# Mutations in a minibinder against a Kordiimonadales cytochrome c

A lone glutamate, near the end of a largely hydrophobic helix, distinguishes this site on cytochrome c from Kordiimonadales. The binder has 90 residues and meets the site with two helices and their connecting loop. All structures and effects described here are computed predictions, untested by experiment.

Target sequence: MKAEKKNSILKYTAALGAVSASLYLLSYYEAQTLPDMTLHPQNPDLVQRGQVLYSQYCAGCHGDNLEGQPGWQEKKALERRRAPPLDATGKAWRHSDKSLFIMTKFGVHALEGMGTLNSDMPAFEDTLKDEEIVAVLSYVESTWPKGDTDERENTSGPE

Starting binder: EEEEEEEEEKVKKILKKELKEAFEELLEEYKNFKKKKRSYARARARRKNGKGGKKRAKAYLQYLQAVEKFQIAALKFAIVLAAYLIVELA

Backbone model:
């Protein structure tokens, strides 16, 4: 191969390498702004932060002890749903980490199959940062018995 | 000796083809990433009625998937490029 052709090949492959590295760094930078929707109920610092946020933003409806509101099990089609428990006595533990995050961030109706659920739970996308949503949900999950959490991976459906 | 040269040339031809395909995929995933990022940004900006959480969530998840695919394509191209250069410079 002529030296001139080899130099041209090396110049083009170096340019492609620079473009590729730039695009990878762009993709990496972009990914840094995205949440890790995995909850960490065994991380004590995250759980402690989540507990503080829970008392500020969630406890008013879901109770200081995650007990929910009286009458939450009454399911009349057109009535406003009362806030369910977020402890093991409710049904939140049946949702995946991803489903819990999406419902919290964008509202309960954001999940496919939620139908016309009449719920007053707000979307928190403008109230809590993504990492704060993860913290709150990590605190909530930390209150669940381990046996109950094993079923979350295959459970779907609404609150 | 002649068999070794044929095998080496065959490997170079395969890697050159894979390099081209990987680069095309990278550009396609970059374009798709930009499209999904813009689509999510528009869904956020049109938020007015308290409705549309389902659409914003769908656009958000598609954007997350597009970022992941873009990263994978960039890494795949880098790996294929490195393999091509190793063979070409040997």
């Amino acid at each position: 191969m002529k030296a001139e052709k080899k130099n041209s090949i090396l110049k083009y492959t170096a340019a492609l390498g620079a473009v590729s590295a730039s695009l990878y760094l762009l993709s990496y930078y972009e990914a840094q702004t995205l949440p890790d929707m995995t909850l960490h109920p065994q991380n004590p610092d995250l759980v402690q932060r989540g507990q503080v946020l829970y008392s500020q933003y969630c406890a008013g409806c879901h109770g200081d002890n995650l007990e929910g509101q009286p009458g939450w099990q009454e399911k009349k089609a057109l009535e406003r749903r009362r806030a369910p428990p977020l402890d093991a006595t409710g049904k939140a533990w049946r949702h995946s980490d991803k489903s819990l995050f999406i419902m919290t961030k964008f509202g309960v109706h954001a999940l496919e199959g939620m139908g016309t659920l009449n719920s007053d739970m707000p979307a928190f996308e403008d109230t809590l940062k993504d990492e704060e949503i993860v913290a709150v949900l990590s605190y909530v999950e930390s209150t669940w018995p381990k046996g109950d959490t094993d079923e979350r991976e295959n459970t779907s459906g609404p609150e | 000796e002649e068999e070794e040269e044929e095998e080496e040339e065959k490997v170079k031809k395969i890697l050159k083809k894979e390099l081209k395909e990987a680069f095309e995929e990278l550009l396609e995933e970059y374009k798709n990433f930009k499209k999904k990022k813009r689509s999510y940004a528009r869904a956020r900006a049109r938020r007015k009625n308290g409705k549309g959480g389902k659409k914003r969530a769908k656009a958000y998840l598609q954007y997350l998937q597009a970022v992941e695919k873009f990263q994978i394509a960039a890494l795949k191209f880098a790996i294929v490029l490195a393999a091509y250069l190793i063979v070409e410079l040997a």

Each step mutates the template, meaning the best design so far, and is compared with it. All mutations are in the binder.

## Step 1: R47N/Y63V

R47N/Y63V makes predicted binding much weaker. In the loop, N47 loses the arginine's salt bridges to target E125 and D126. In helix 2, Y63 hydrogen-bonds to target E30 and packs against E30 and L34, whereas valine lacks the hydroxyl and only grazes L34. Either loss could be responsible.

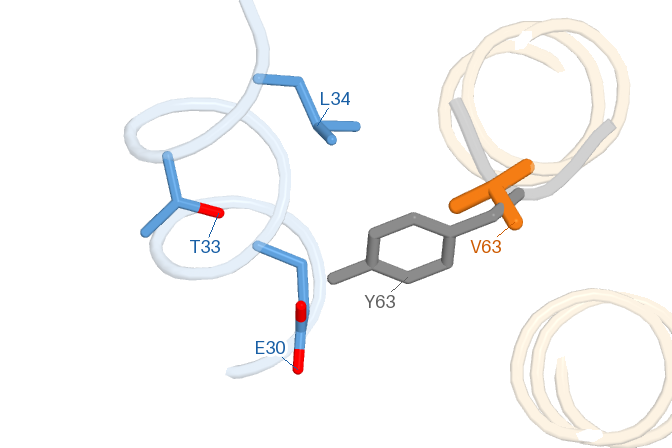
Y63V beside target E30 and L34, with the old side chain gray, the new one orange and target residues blue. Dashes in these pictures mark polar contacts in a single prediction; a bond that most other predictions lack is treated as absent in the text.

## Step 2: R47N/L89A

With R47N/L89A, predicted binding is essentially unchanged, and the template stays. The loop salt bridges disappear again, as does the marginal contact of L89, at the end of helix 2, with target K6 and L10. Since R47N is tolerated here, Y63V probably caused the decline in step 1.

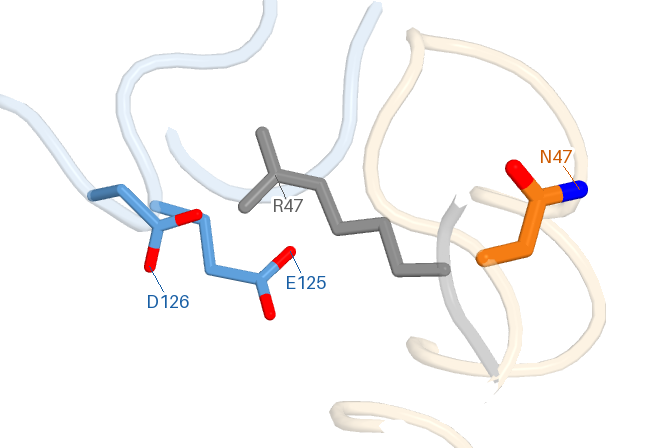
R47N near target E125 and D126.

## Step 3: L26Q/Q71M

L26Q/Q71M is predicted to weaken binding. In helix 1, position 26 trades packing on target L23 for a hydrogen bond to S20. In helix 2, position 71 shifts from target S27 to Y24 and Y28. Both new contacts look chemically reasonable and do not explain the decline.

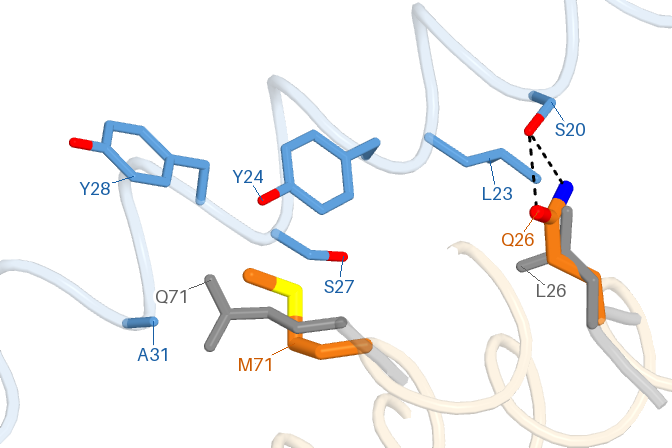
L26Q and Q71M with target S20, L23, Y24, S27 and Y28.

## Step 4: Y30R/L64A

The Y30R/L64A variant is far less likely to bind, by the model. Binder Y30, in helix 1, packs on target L23 and L26, and L64, in helix 2, on target L34. Arginine and alanine hardly engage these leucines, suggesting a costly loss of hydrophobic packing.

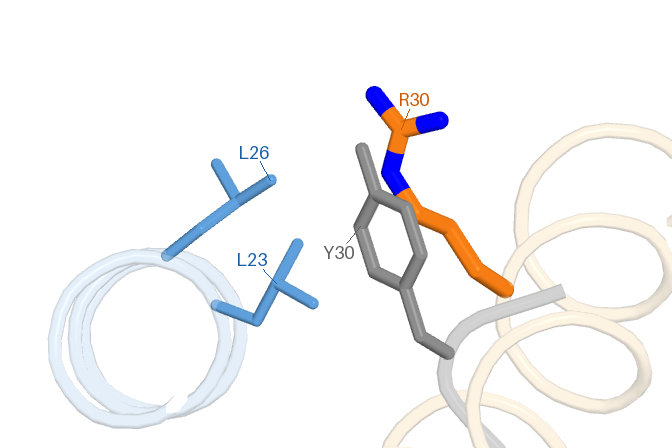
Y30R beside target L23 and L26.

## Step 5: F33T/K37Q

F33T/K37Q sharply reduces predicted binding. Both original helix 1 residues pack on target E30, and K37 also forms a salt bridge with it. The shorter threonine and neutral glutamine make only glancing contact. A new salt bridge from binder K34 to E30 apparently cannot compensate.

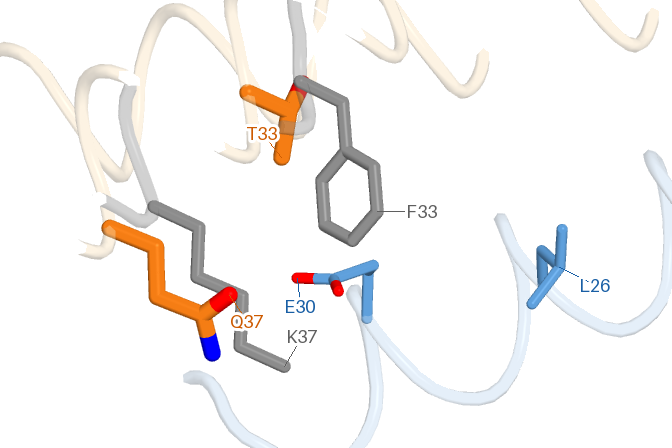
F33T and K37Q near target L26 and E30.

## Step 6: Y60N/L61F

Predicted binding is much weaker after Y60N/L61F. Y60, in helix 2, spans target P35, K105 and F106, but asparagine retains only F106. At position 61, phenylalanine keeps the leucine's contact with target I102 and loses K98. The small, polar asparagine plausibly covers this largely nonpolar surface poorly, though F61 may also contribute.

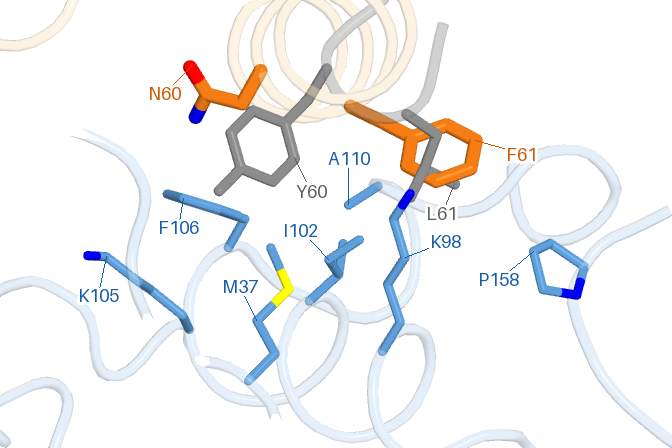
Y60N and L61F with target K98, I102, K105 and F106.

## Step 7: L61V/F77H

L61V/F77H leaves predicted binding about level and is not carried forward. V61 keeps target K98 but no longer reaches I102. Farther along helix 2, H77 replaces packing on target L16 and S20 with a hydrogen bond to S20. Binder L19 now meets L16, perhaps offsetting the loss.

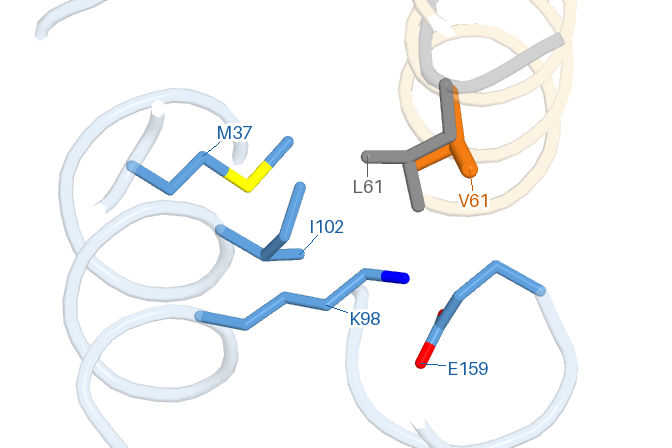
L61V beside target K98 and I102.

## Step 8: L64V/V67F

L64V/V67F is predicted to weaken binding greatly. V64 only brushes target L34 and M37, while the bulkier F67, a turn along helix 2, gains target S27 and loses E30. Helix 1 also loses packing on target L23, L26 and E30, suggesting that the ring disturbs the fit. As in step 4, shortening residue 64 may hurt too.

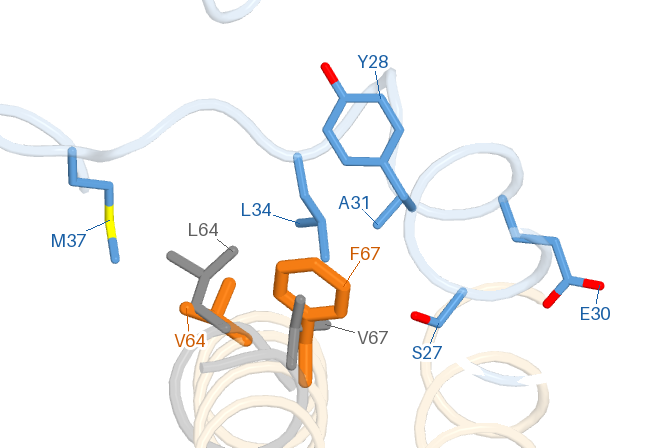
L64V and V67F with target S27, E30, A31, L34 and M37.

## Step 9: Y60V/E88L

Predicted binding is reduced by Y60V/E88L. V60 keeps target P35 and F106 and adds M37, but loses K105. Near the binder's C-terminus, L88 packs on target I9 and L10 and makes a backbone hydrogen bond with K6, where glutamate had little contact. A decline despite these gains is consistent with position 60 preferring a ring.

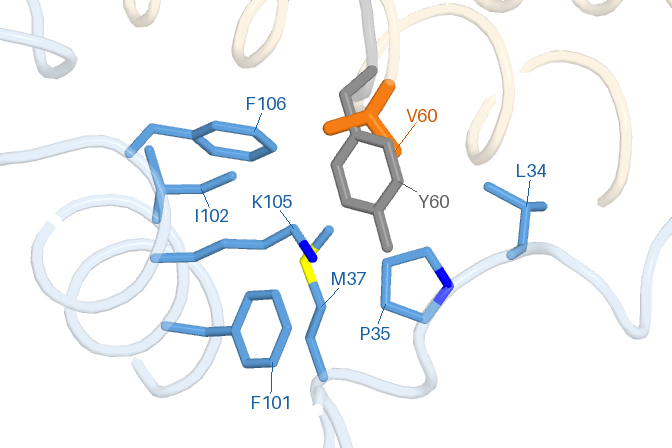
Y60V among target P35, M37, K105 and F106.

## Step 10: L26M/F70Y

By the model, L26M/F70Y makes binding far less likely. M26 packs on target S20 instead of L23. In helix 2, Y70 hydrogen-bonds to the backbone of target L23 and Y24 but loses the phenylalanine's contact with target L26. Neighboring contacts also vanish, so accommodating the hydroxyl may disrupt packing, although its effect is not isolated.

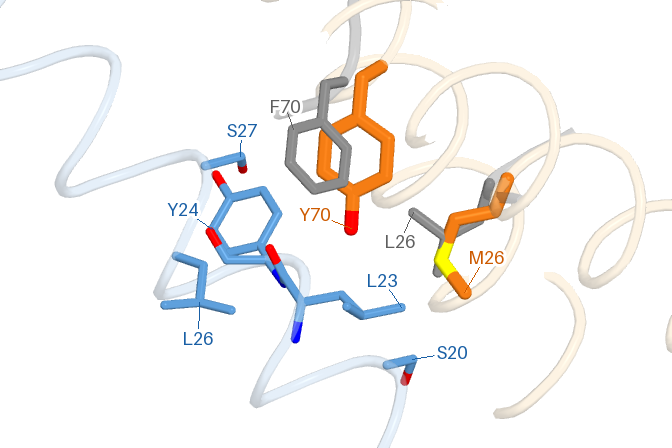
L26M and F70Y with target S20, L23, Y24, L26 and S27.

## Step 11: Y60F/L64I

With Y60F/L64I, predicted binding is stronger, and this variant becomes the template. F60 retains target P35, K105 and F106 and adds F101 and I102, while I64 preserves packing on target L34. Removing the hydroxyl may let the ring settle further into the nonpolar patch, but the two mutations share the credit. Binder R47 loses its salt bridge to target E125 and keeps D126.

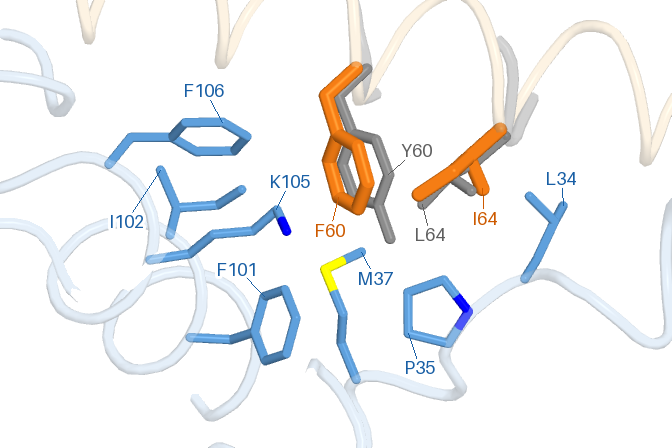
Y60F and L64I among target L34, P35, F101, I102, K105 and F106.

## Step 12: A74R/E88P

A74R/E88P greatly reduces predicted binding. In helix 2, R74 adds target L23 to the alanine's contact with Y24, while binder Q71 loses target S27. P88 gives up the glutamate's packing on target I9. Arginine may crowd a snug position, and proline may distort the end of the helix.

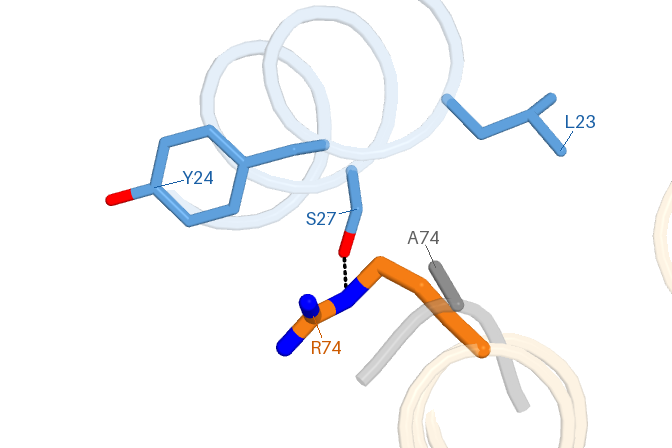
A74R beside target L23 and Y24.

## Step 13: F33H/A78D

Predicted binding is weaker with F33H/A78D. H33 swaps packing on target E30 for a hydrogen bond to it. In helix 2, D78 hydrogen-bonds to target S20, which alanine scarcely reached. These bonds may not repay the lost packing or the cost of placing a charge against a mostly hydrophobic helix.

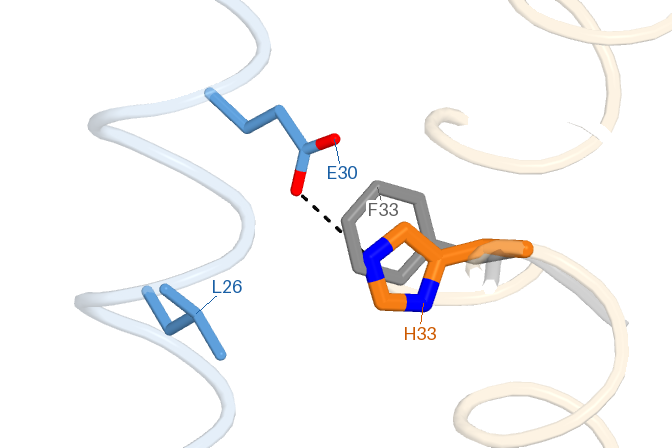
F33H near target L26 and E30.

## Step 14: Y30F/F33Y

Y30F/F33Y has little effect on predicted binding, so the template is retained. F30 packs on target L23 and L26 as tyrosine did, suggesting that its hydroxyl is dispensable. Y33 hydrogen-bonds to target E30 and, unlike histidine, also keeps the packing, although binder K37 packs there no longer.

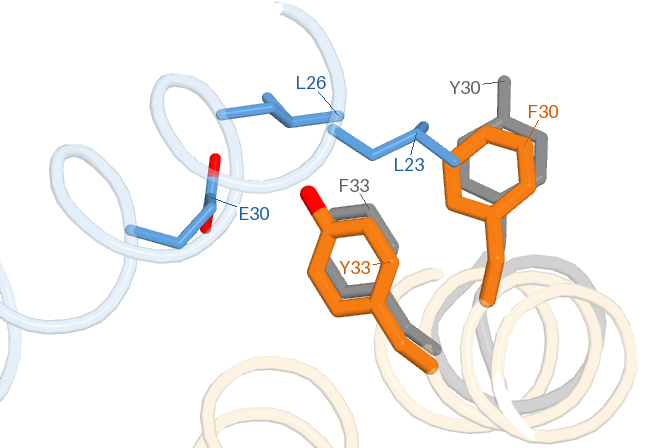
Y30F and F33Y with target L23, L26 and E30.

## Step 15: E9K/R47Q

Predicted binding is about the same after E9K/R47Q, and neither mutation is kept. Position 9, early in helix 1, makes no persistent target contact with either charge. Q47 loses the salt bridge to target D126, again suggesting that the loop arginine adds little.

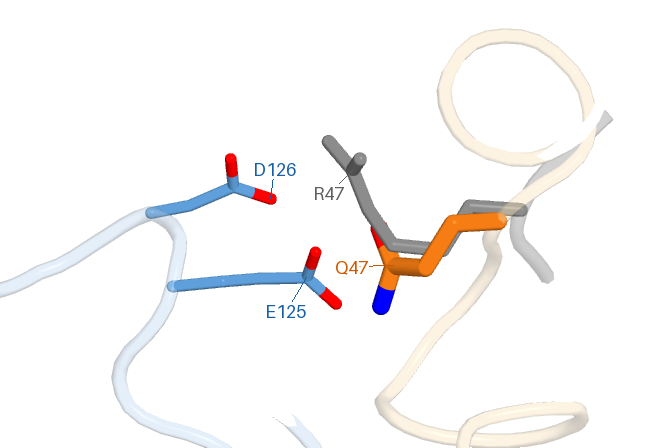
R47Q near target E125 and D126.

## Step 16: R47I/G53D

R47I/G53D likewise leaves predicted binding essentially unchanged, and the template stands. I47 has no lasting target contact, but binder K48 takes over the salt bridge to target D126. Early in helix 2, D53 packs on target H109 and A110, whereas glycine only skimmed F106 and A110.

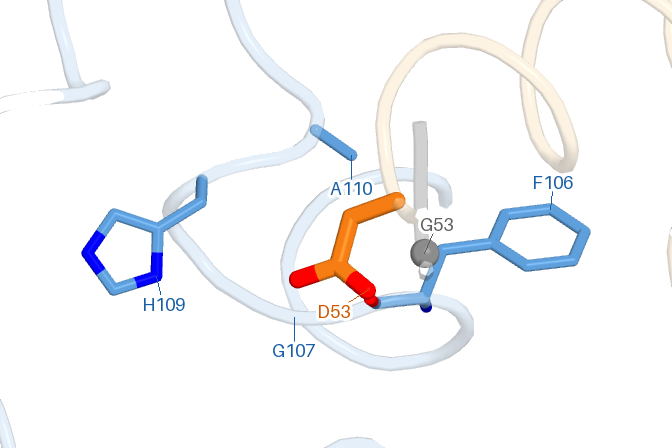
G53D beside target F106, H109 and A110.

## Step 17: L26Q/R47P

L26Q/R47P improves predicted binding and is adopted. Q26 again exchanges packing on target L23 for a hydrogen bond to S20. P47 drops the salt bridge to target D126 and makes no stable contact, though it may stiffen the loop. Binder K34 gains a salt bridge to target E30, and K48 packs on target E125. The contrast with step 3 could reflect the absence of Q71M, the proline or the changed template.

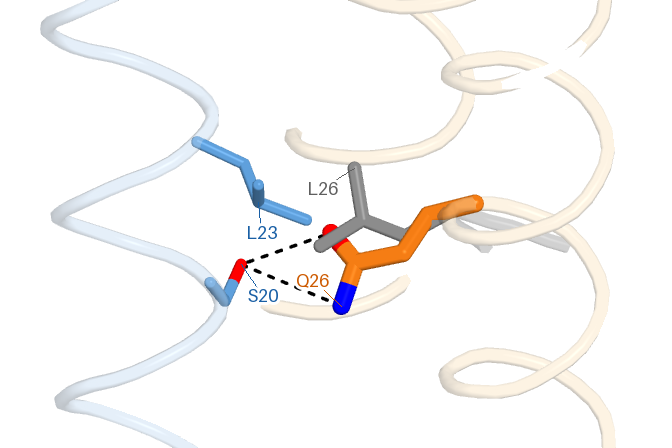
L26Q beside target S20 and L23.

## The final design

The best design carries L26Q/R47P/Y60F/L64I. Its interface is confidently modelled, and its predicted binding is stronger than that of the starting binder.

Final binder: EEEEEEEEEKVKKILKKELKEAFEEQLEEYKNFKKKKRSYARARARPKNGKGGKKRAKAFLQYIQAVEKFQIAALKFAIVLAAYLIVELA

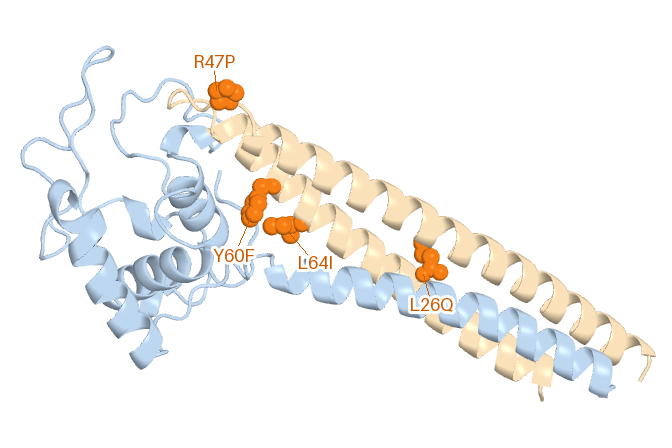
The final complex, with the target pale blue, the binder pale orange and mutated side chains as orange spheres.

## What the predictions favor

Because mutations came in pairs, these preferences are inferences. The predictions favor an aromatic ring at binder position 60, best phenylalanine, against target P35, F101, I102, K105 and F106, with leucine or isoleucine at 64 covering target L34. Target E30 is best surrounded by binder Y63, K37 and phenylalanine or tyrosine at 33, combining packing with polar bonds.

Along the target's hydrophobic helix, the favored binder has a ring at 30, phenylalanine at 70 and small residues at 67 and 74. Glutamine at 26 can pair with target S20, depending on context. Position 47 needs no positive charge.

The predictions disfavor shrinking residues 60, 63 or 64, adding bulk at 67 or 74, and introducing charge at 30, 74 or 78. An added hydrogen bond is no assurance of stronger predicted binding, especially where existing packing is lost.